Biochemist: The target is an ImmA/IrrE family metallo-endopeptidase from Bacillus: MYTDKRIKHIAQHVINHHQSNDPQVLSQQLDIIILPSNLGSKINGFLQYHEGANKYLIHLNNNLEFHDQQATIAHELGHYFLHKEFNTFKIKKTSIVLESKLESQANTFAAELLLPDSLLKGTDLCMRNTLSAETIAARYNVPIALAEIKYKQNKTLSIYNRRENFLKNHVVII

The starting nanobody, numbered sequentially like the target, is: QVQLQESGGGLVQAGGSLRLSCAASGNTYAYGQIGWYRQAPGKEREFVAAISLLGTTFYADSVKGRFTISRDNAKNTVYLQMNSLKPEDTAVYYCASNILPYWGQGTQVTVSS

Modelled complex:
Amino acid sequence: MYTDKRIKHIAQHVINHHQSNDPQVLSQQLDIIILPSNLGSKINGFLQYHEGANKYLIHLNNNLEFHDQQATIAHELGHYFLHKEFNTFKIKKTSIVLESKLESQANTFAAELLLPDSLLKGTDLCMRNTLSAETIAARYNVPIALAEIKYKQNKTLSIYNRRENFLKNHVVII
Amino acid sequence: QVQLQESGGGLVQAGGSLRLSCAASGNTYAYGQIGWYRQAPGKEREFVAAISLLGTTFYADSVKGRFTISRDNAKNTVYLQMNSLKPEDTAVYYCASNILPYWGQGTQVTVSS
Repeated sequence: MYTDKRIKHIAQHVINHHQSNDPQVLSQQLDIIILPSNLGSKINGFLQYHEGANKYLIHLNNNLEFHDQQATIAHELGHYFLHKEFNTFKIKKTSIVLESKLESQANTFAAELLLPDSLLKGTDLCMRNTLSAETIAARYNVPIALAEIKYKQNKTLSIYNRRENFLKNHVVII
Repeated sequence: QVQLQESGGGLVQAGGSLRLSCAASGNTYAYGQIGWYRQAPGKEREFVAAISLLGTTFYADSVKGRFTISRDNAKNTVYLQMNSLKPEDTAVYYCASNILPYWGQGTQVTVSS
């Protein structure tokens, strides 16, 4: 299992290596086939290894709006980068708890891909004053669940930085 | 503006062949992966074949071994060579990119028995 810090570093490496964080550009560069189809109302997409073609496919629900399609591709790229070798050994016997952890990691990867730290630093006012998940989602056109990951991550850092600055100024509030 | 144009459809007898063309104009990077889809009367549109920018191909099981997708990057054109045609291949055929789908008018393929 990957830590959040490790997942962030993997996503940063992917962006730097491919010179893009666009999920469709990344899929093209990795030679991953995207197959839009009607997957019903409950499934956004899934990653498949096709043994006959020796290639990865991303199945993408064609009833999704664009930003949900982008987020879905980013999520499936998370499985491609983080869980490819795990799938080889354990996919057939995945428990509900293990499956939930794998999905959480794929969402963390998608959040780091679509909302890299360099992008968020450019909004100093929002990050230093009060940053909400809704503001992140609206400004960058990403699903709220991914914005929440980055909001919680940045809220923790903001609280820590305020506490350090406060202590350096010799004023402590208990 | 949409810049994919299908052509090459027609009437053909069972066992015959047709080649469909999907011509792209403008920036080819915007068209990356190109796929062929078909819709028979009263049925949902279904996937037929796809080709990536790097030339990787993938086929629906119903056409594998009979259809070949290829691309000519110098002409910005993707082809679907359809051999051993069957009456059940009768449909309107569409090409589309993996960027938000545009569905044009398509090209009619009719296979008579």

Structural biologist: All structures and binding effects here are predictions from computer-generated interfaces, not measurements.

Biochemist: What does L53P do in the binder's CDR2?

Structural biologist: It is predicted to bind worse than the start. L53 only grazes the target's Q28, and the proline design has no reliable placement. Proline may constrain the loop unfavorably.

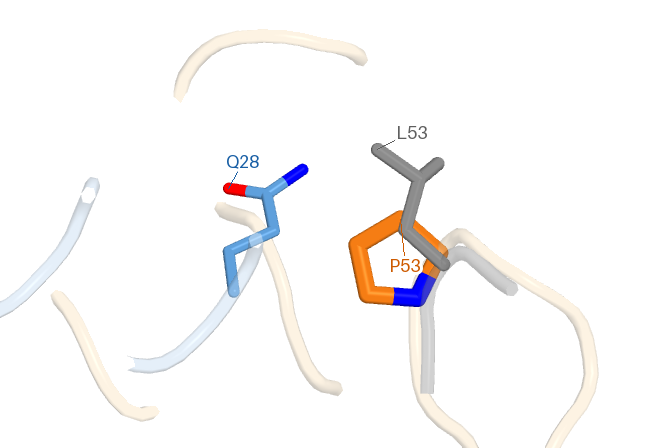
L53P near target Q28, with the old side chain gray, the new one orange and target residues blue. The close-ups each come from a single predicted structure, whose polar contacts are dashed; the text goes by what most predictions agree on, which may be fewer bonds.

Biochemist: And L54I and T56A in CDR2, with L100F in CDR3?

Structural biologist: Together they are predicted to bind far worse. Originally L54 rests on target D31, T56 hydrogen-bonds to D31 and leans on target K55, and L100 meets target F66. The variant settles nowhere convincingly. Alanine cannot make that hydrogen bond, but no single substitution can be blamed.

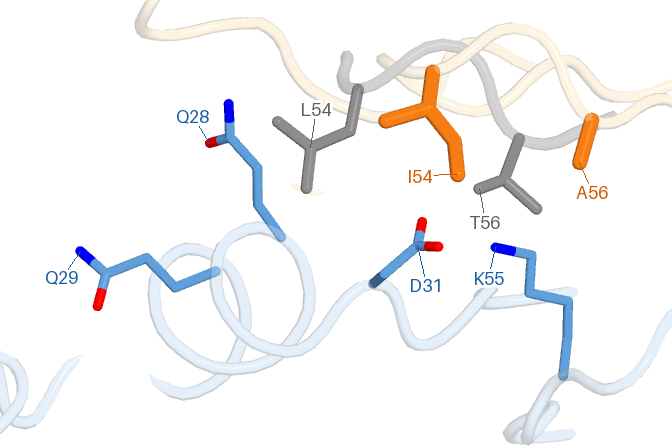
L54I and T56A with target Q28, Q29, D31 and K55.

Biochemist: How does L53V fare?

Structural biologist: Worse than the start, by prediction, and its placement is uncertain. Losing leucine's faint contact with target Q28 hardly explains that; valine's branching near the backbone might disturb the loop.

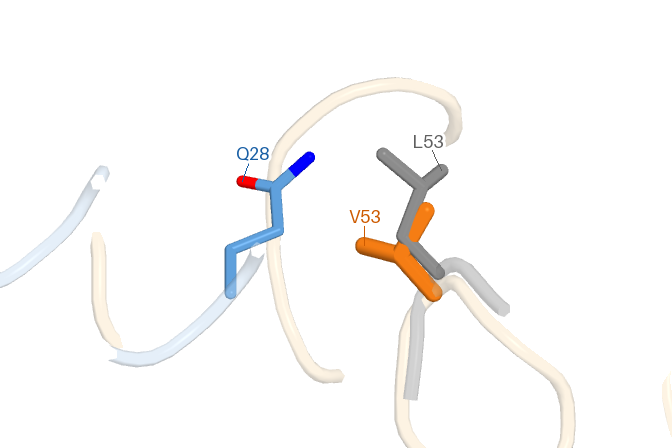
L53V beside target Q28.

Biochemist: What about L100N?

Structural biologist: This design is predicted to bind better and becomes the current lead. Asparagine lies against target F66 as leucine did, and the binder's I99 gains contact with target I34. A polar residue may let CDR3 seat its hydrophobic neighbor more snugly.

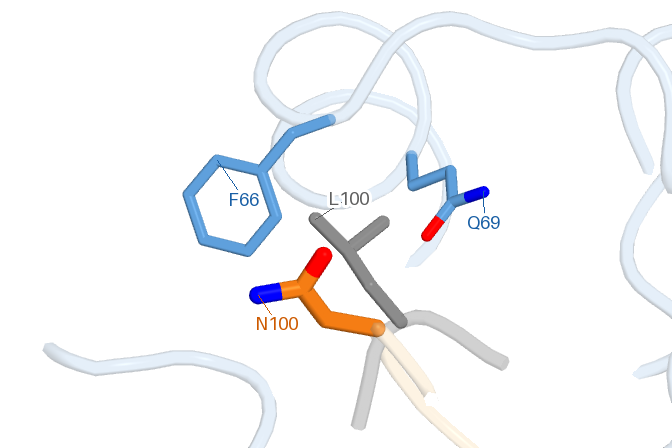
L100N with target F66 and Q69.

Biochemist: What happens with S52Y in CDR2?

Structural biologist: Predicted binding is far worse than the current lead's. Serine hydrogen-bonds to target D31, whereas tyrosine yields no dependable arrangement. The ring is plausibly too bulky here.

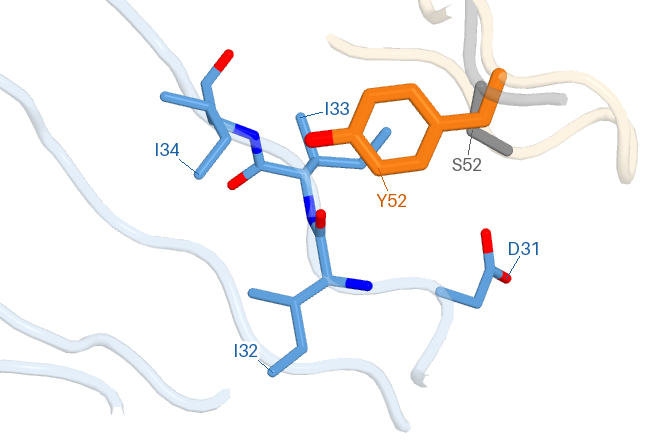
S52Y overlaid on the earlier complex, with target D31, I32, I33 and I34.

Biochemist: And S52L?

Structural biologist: It too is predicted to bind far worse. Leucine cannot keep serine's hydrogen bond to target D31, and with these neighboring residues no credible complex emerges to show anything replacing it.

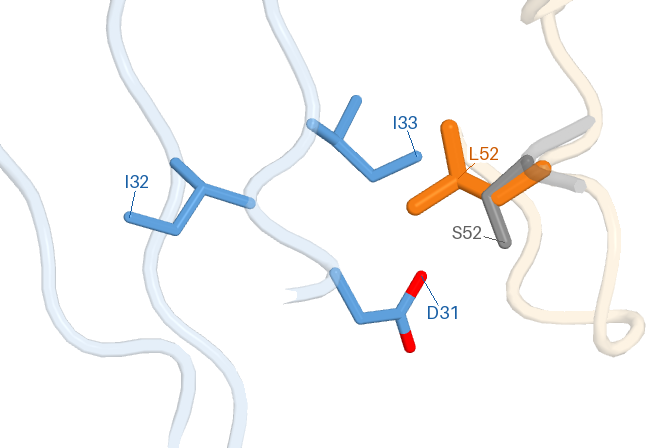
S52L overlaid on the earlier complex, with target D31, I32 and I33.

Biochemist: What comes of T56Y, further along CDR2?

Structural biologist: Far worse predicted binding. Threonine bonds to target D31 and rests against target K55, while the tyrosine design cannot be placed reliably. Its hydroxyl probably sits too far from the backbone to do the same job.

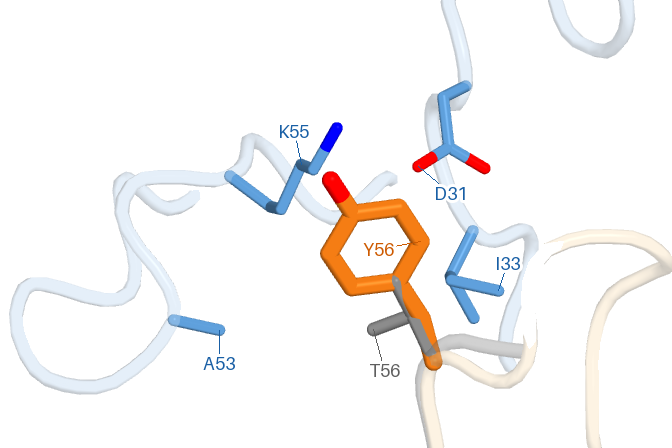
T56Y overlaid on the earlier complex, with target D31, I33, A53 and K55.

Biochemist: And T56S?

Structural biologist: Serine is predicted to bind better, so it joins N100 in the current lead. It keeps the hydrogen bond to target D31 and turns the contact with target K55 into a hydrogen bond too. Shedding threonine's methyl may free the hydroxyl to serve both charged residues.

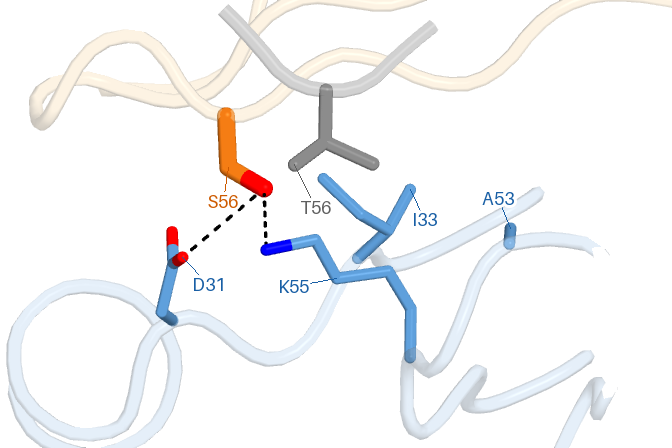
T56S with target D31, I33, A53 and K55.

Biochemist: What does Y31E do in CDR1?

Structural biologist: Predicted binding is about the same, so tyrosine stays. Its backbone hydrogen-bonds to target Q28, while glutamate makes no lasting contact. The binder's Q33 also stops packing against target I34, and its N98 against target P36. These contacts seem dispensable here.

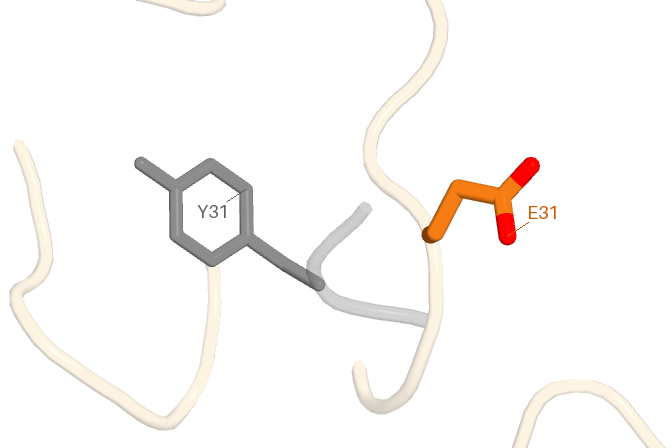
Y31E, with the previous binder superimposed on the new pose.

Biochemist: What about S52L, now with S56 present?

Structural biologist: This time it is predicted to bind better and becomes the current lead. Serine's hydrogen bond gives way to leucine packing against target D31 and I33. The binder's L53 gains a backbone hydrogen bond to target Q28, and its N98 reaches target I34. Only T56S distinguishes this from the earlier S52L design, so the smaller neighbor may leave room for leucine while still bonding to D31.

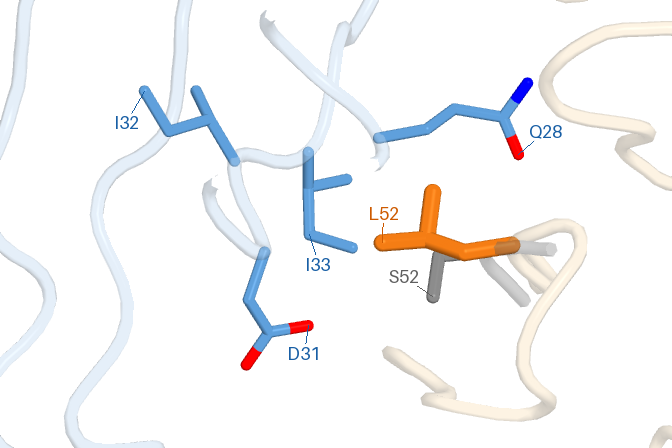
S52L with target Q28, D31, I32 and I33.

Biochemist: How about I34V in the binder's CDR1?

Structural biologist: That design is predicted to bind far worse and has no trustworthy placement. The isoleucine makes no consistent target contact, so contacts don't explain it. Perhaps it supports the loops from inside the nanobody.

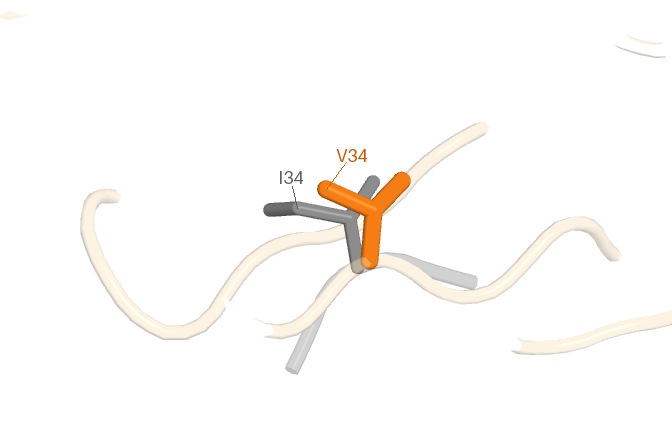
Binder I34V overlaid on the earlier complex.

Biochemist: And L53K?

Structural biologist: On this lead, predicted binding is far worse. L53 hydrogen-bonds to target Q28 through its backbone, yet the lysine design finds no settled position. Lysine has the same backbone, so the cause is unclear.

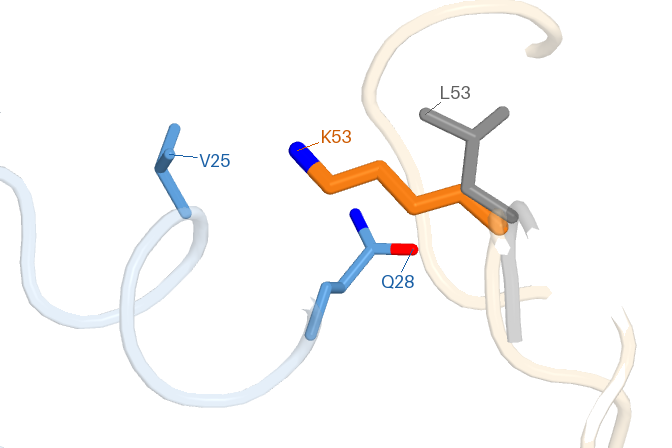
L53K overlaid on the earlier complex, with target V25 and Q28.

Biochemist: What if L53K comes with Y29S in CDR1 and I99L in CDR3?

Structural biologist: The combination is also predicted to bind far worse, with no believable complex. In the current lead, Y29 has no persistent contact, L53 bonds to target Q28, and I99 nestles among target Q24, I34, F66 and I73. L53K alone does similar harm, so this says little about the other substitutions.

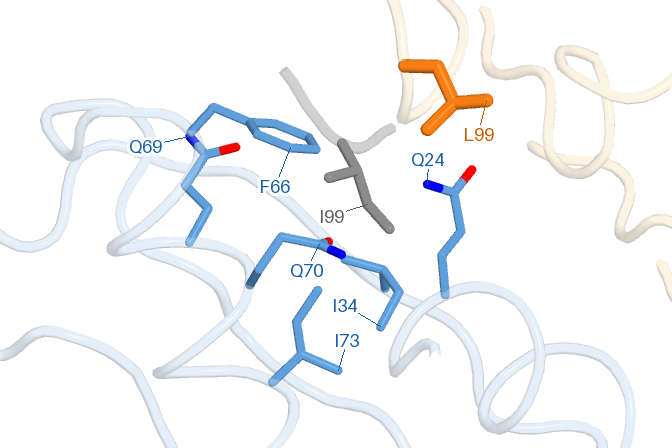
I99L overlaid on the earlier complex, with target Q24, I34, F66, Q69, Q70 and I73.

Biochemist: What about N98G, I99L and P101R, all in CDR3?

Structural biologist: The trio is predicted to bind better, and all are carried into the current lead. G98 gives up asparagine's hydrogen bond to the backbone of target I34 and its packing on target I34 and P36. L99 keeps target Q24 and I34 but exchanges F66 and I73 for L60. R101 lies against target F66, where proline had no regular partner, and N100 moves from F66 to P36.

Biochemist: Does anything else shift?

Structural biologist: The binder's Q33 loses a hydrogen bond to the backbone of target I32, and its Y37 leaves target P36. Adding glycine and removing proline may let CDR3 rearrange to fit this largely hydrophobic patch, but no substitution can be credited individually.

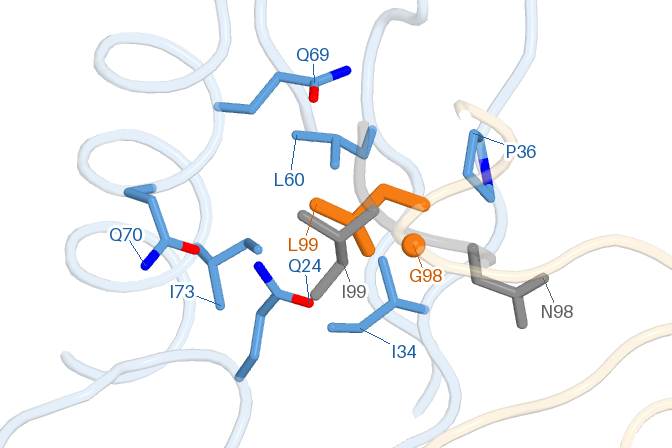
I99L and N98G with target Q24, I34, P36, L60, Q69, Q70 and I73.

Biochemist: And L53K with this CDR3?

Structural biologist: Predicted binding is essentially unchanged, and leucine is retained. Both residues make the backbone hydrogen bond to target Q28. The altered CDR3 may steady the complex enough to tolerate lysine.

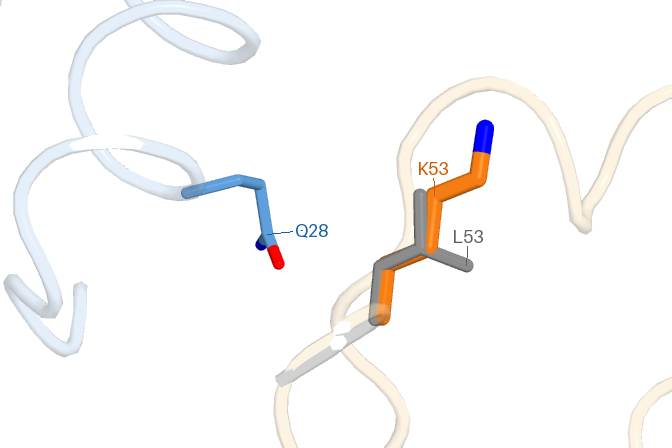
L53K next to target Q28.

Biochemist: What does T57I do in CDR2?

Structural biologist: It is predicted to bind worse than the current lead. Threonine just brushes target K55, and isoleucine brushes target I33 as well. Such faint contacts don't explain the decline, though a mostly exposed position may prefer a polar residue.

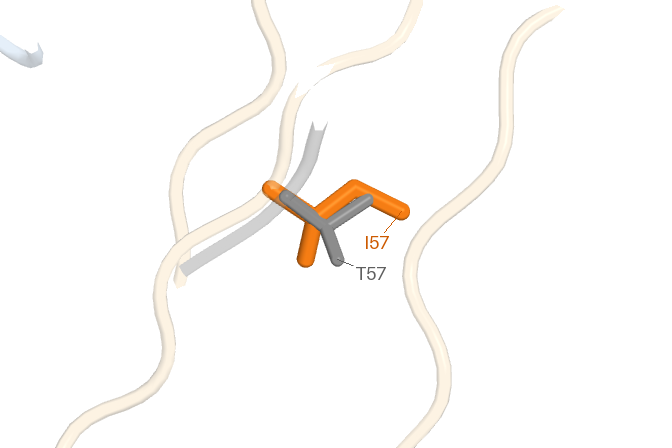
The binder's T57I substitution.

Biochemist: And L52F?

Structural biologist: Phenylalanine is predicted to bind far worse. It keeps leucine's contacts with target Q28, D31 and I33 and adds target I32, so touching more is not necessarily better. As with tyrosine, the ring probably crowds the site.

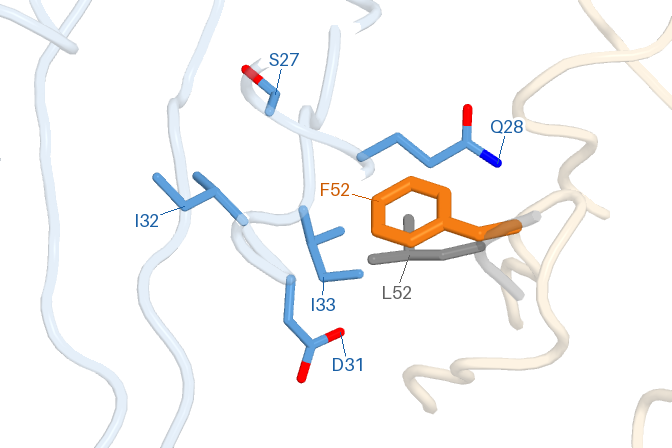
L52F with target S27, Q28, D31, I32 and I33.

Biochemist: Which design comes out best overall?

Structural biologist: The one carrying S52L, T56S, N98G, I99L, L100N and P101R. It is predicted to bind far better than the start, with a confidently modelled interface: QVQLQESGGGLVQAGGSLRLSCAASGNTYAYGQIGWYRQAPGKEREFVAAILLLGSTFYADSVKGRFTISRDNAKNTVYLQMNSLKPEDTAVYYCASGLNRYWGQGTQVTVSS

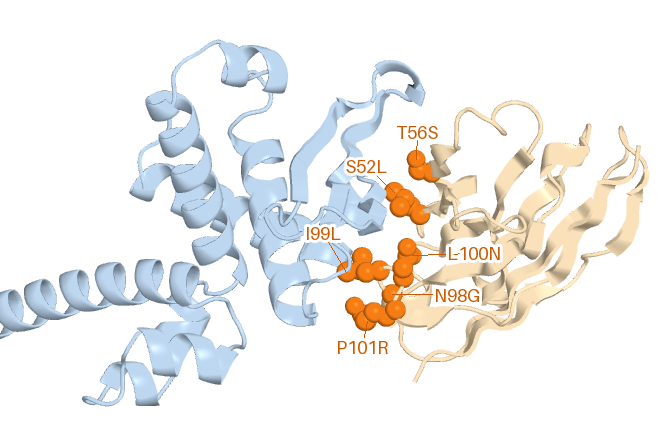
The whole final complex, with the target pale blue, the binder pale orange and the substituted side chains as orange spheres.

Biochemist: So what does this target want from a binder?

Structural biologist: The predictions favor covering the target's strand from I33 to P36 and its surroundings. The binder's Q33 hydrogen-bonds to the backbone of target I34, F47 covers target L35, and F58 spreads over target I33, L35, H50, A53 and L57. Those binder positions are never varied, so their ideal side chains remain unknown.

In CDR2, the predictions favor a small hydroxyl at 56 for target D31 and K55, paired with a medium aliphatic side chain at 52 for target Q28, D31 and I33. Position 53 contributes its backbone to target Q28, with leucine the safest choice. In CDR3 they favor, as a set, glycine at 98, leucine at 99 against target Q24, I34 and L60, asparagine at 100 on target P36, and arginine at 101 on target F66.

They disfavor aromatic rings at 52 and 56, proline or valine at 53, isoleucine at 57, and shortening the binder's I34. Leucine at 52 and lysine at 53 depend on the rest of the binder, so judge each in its context.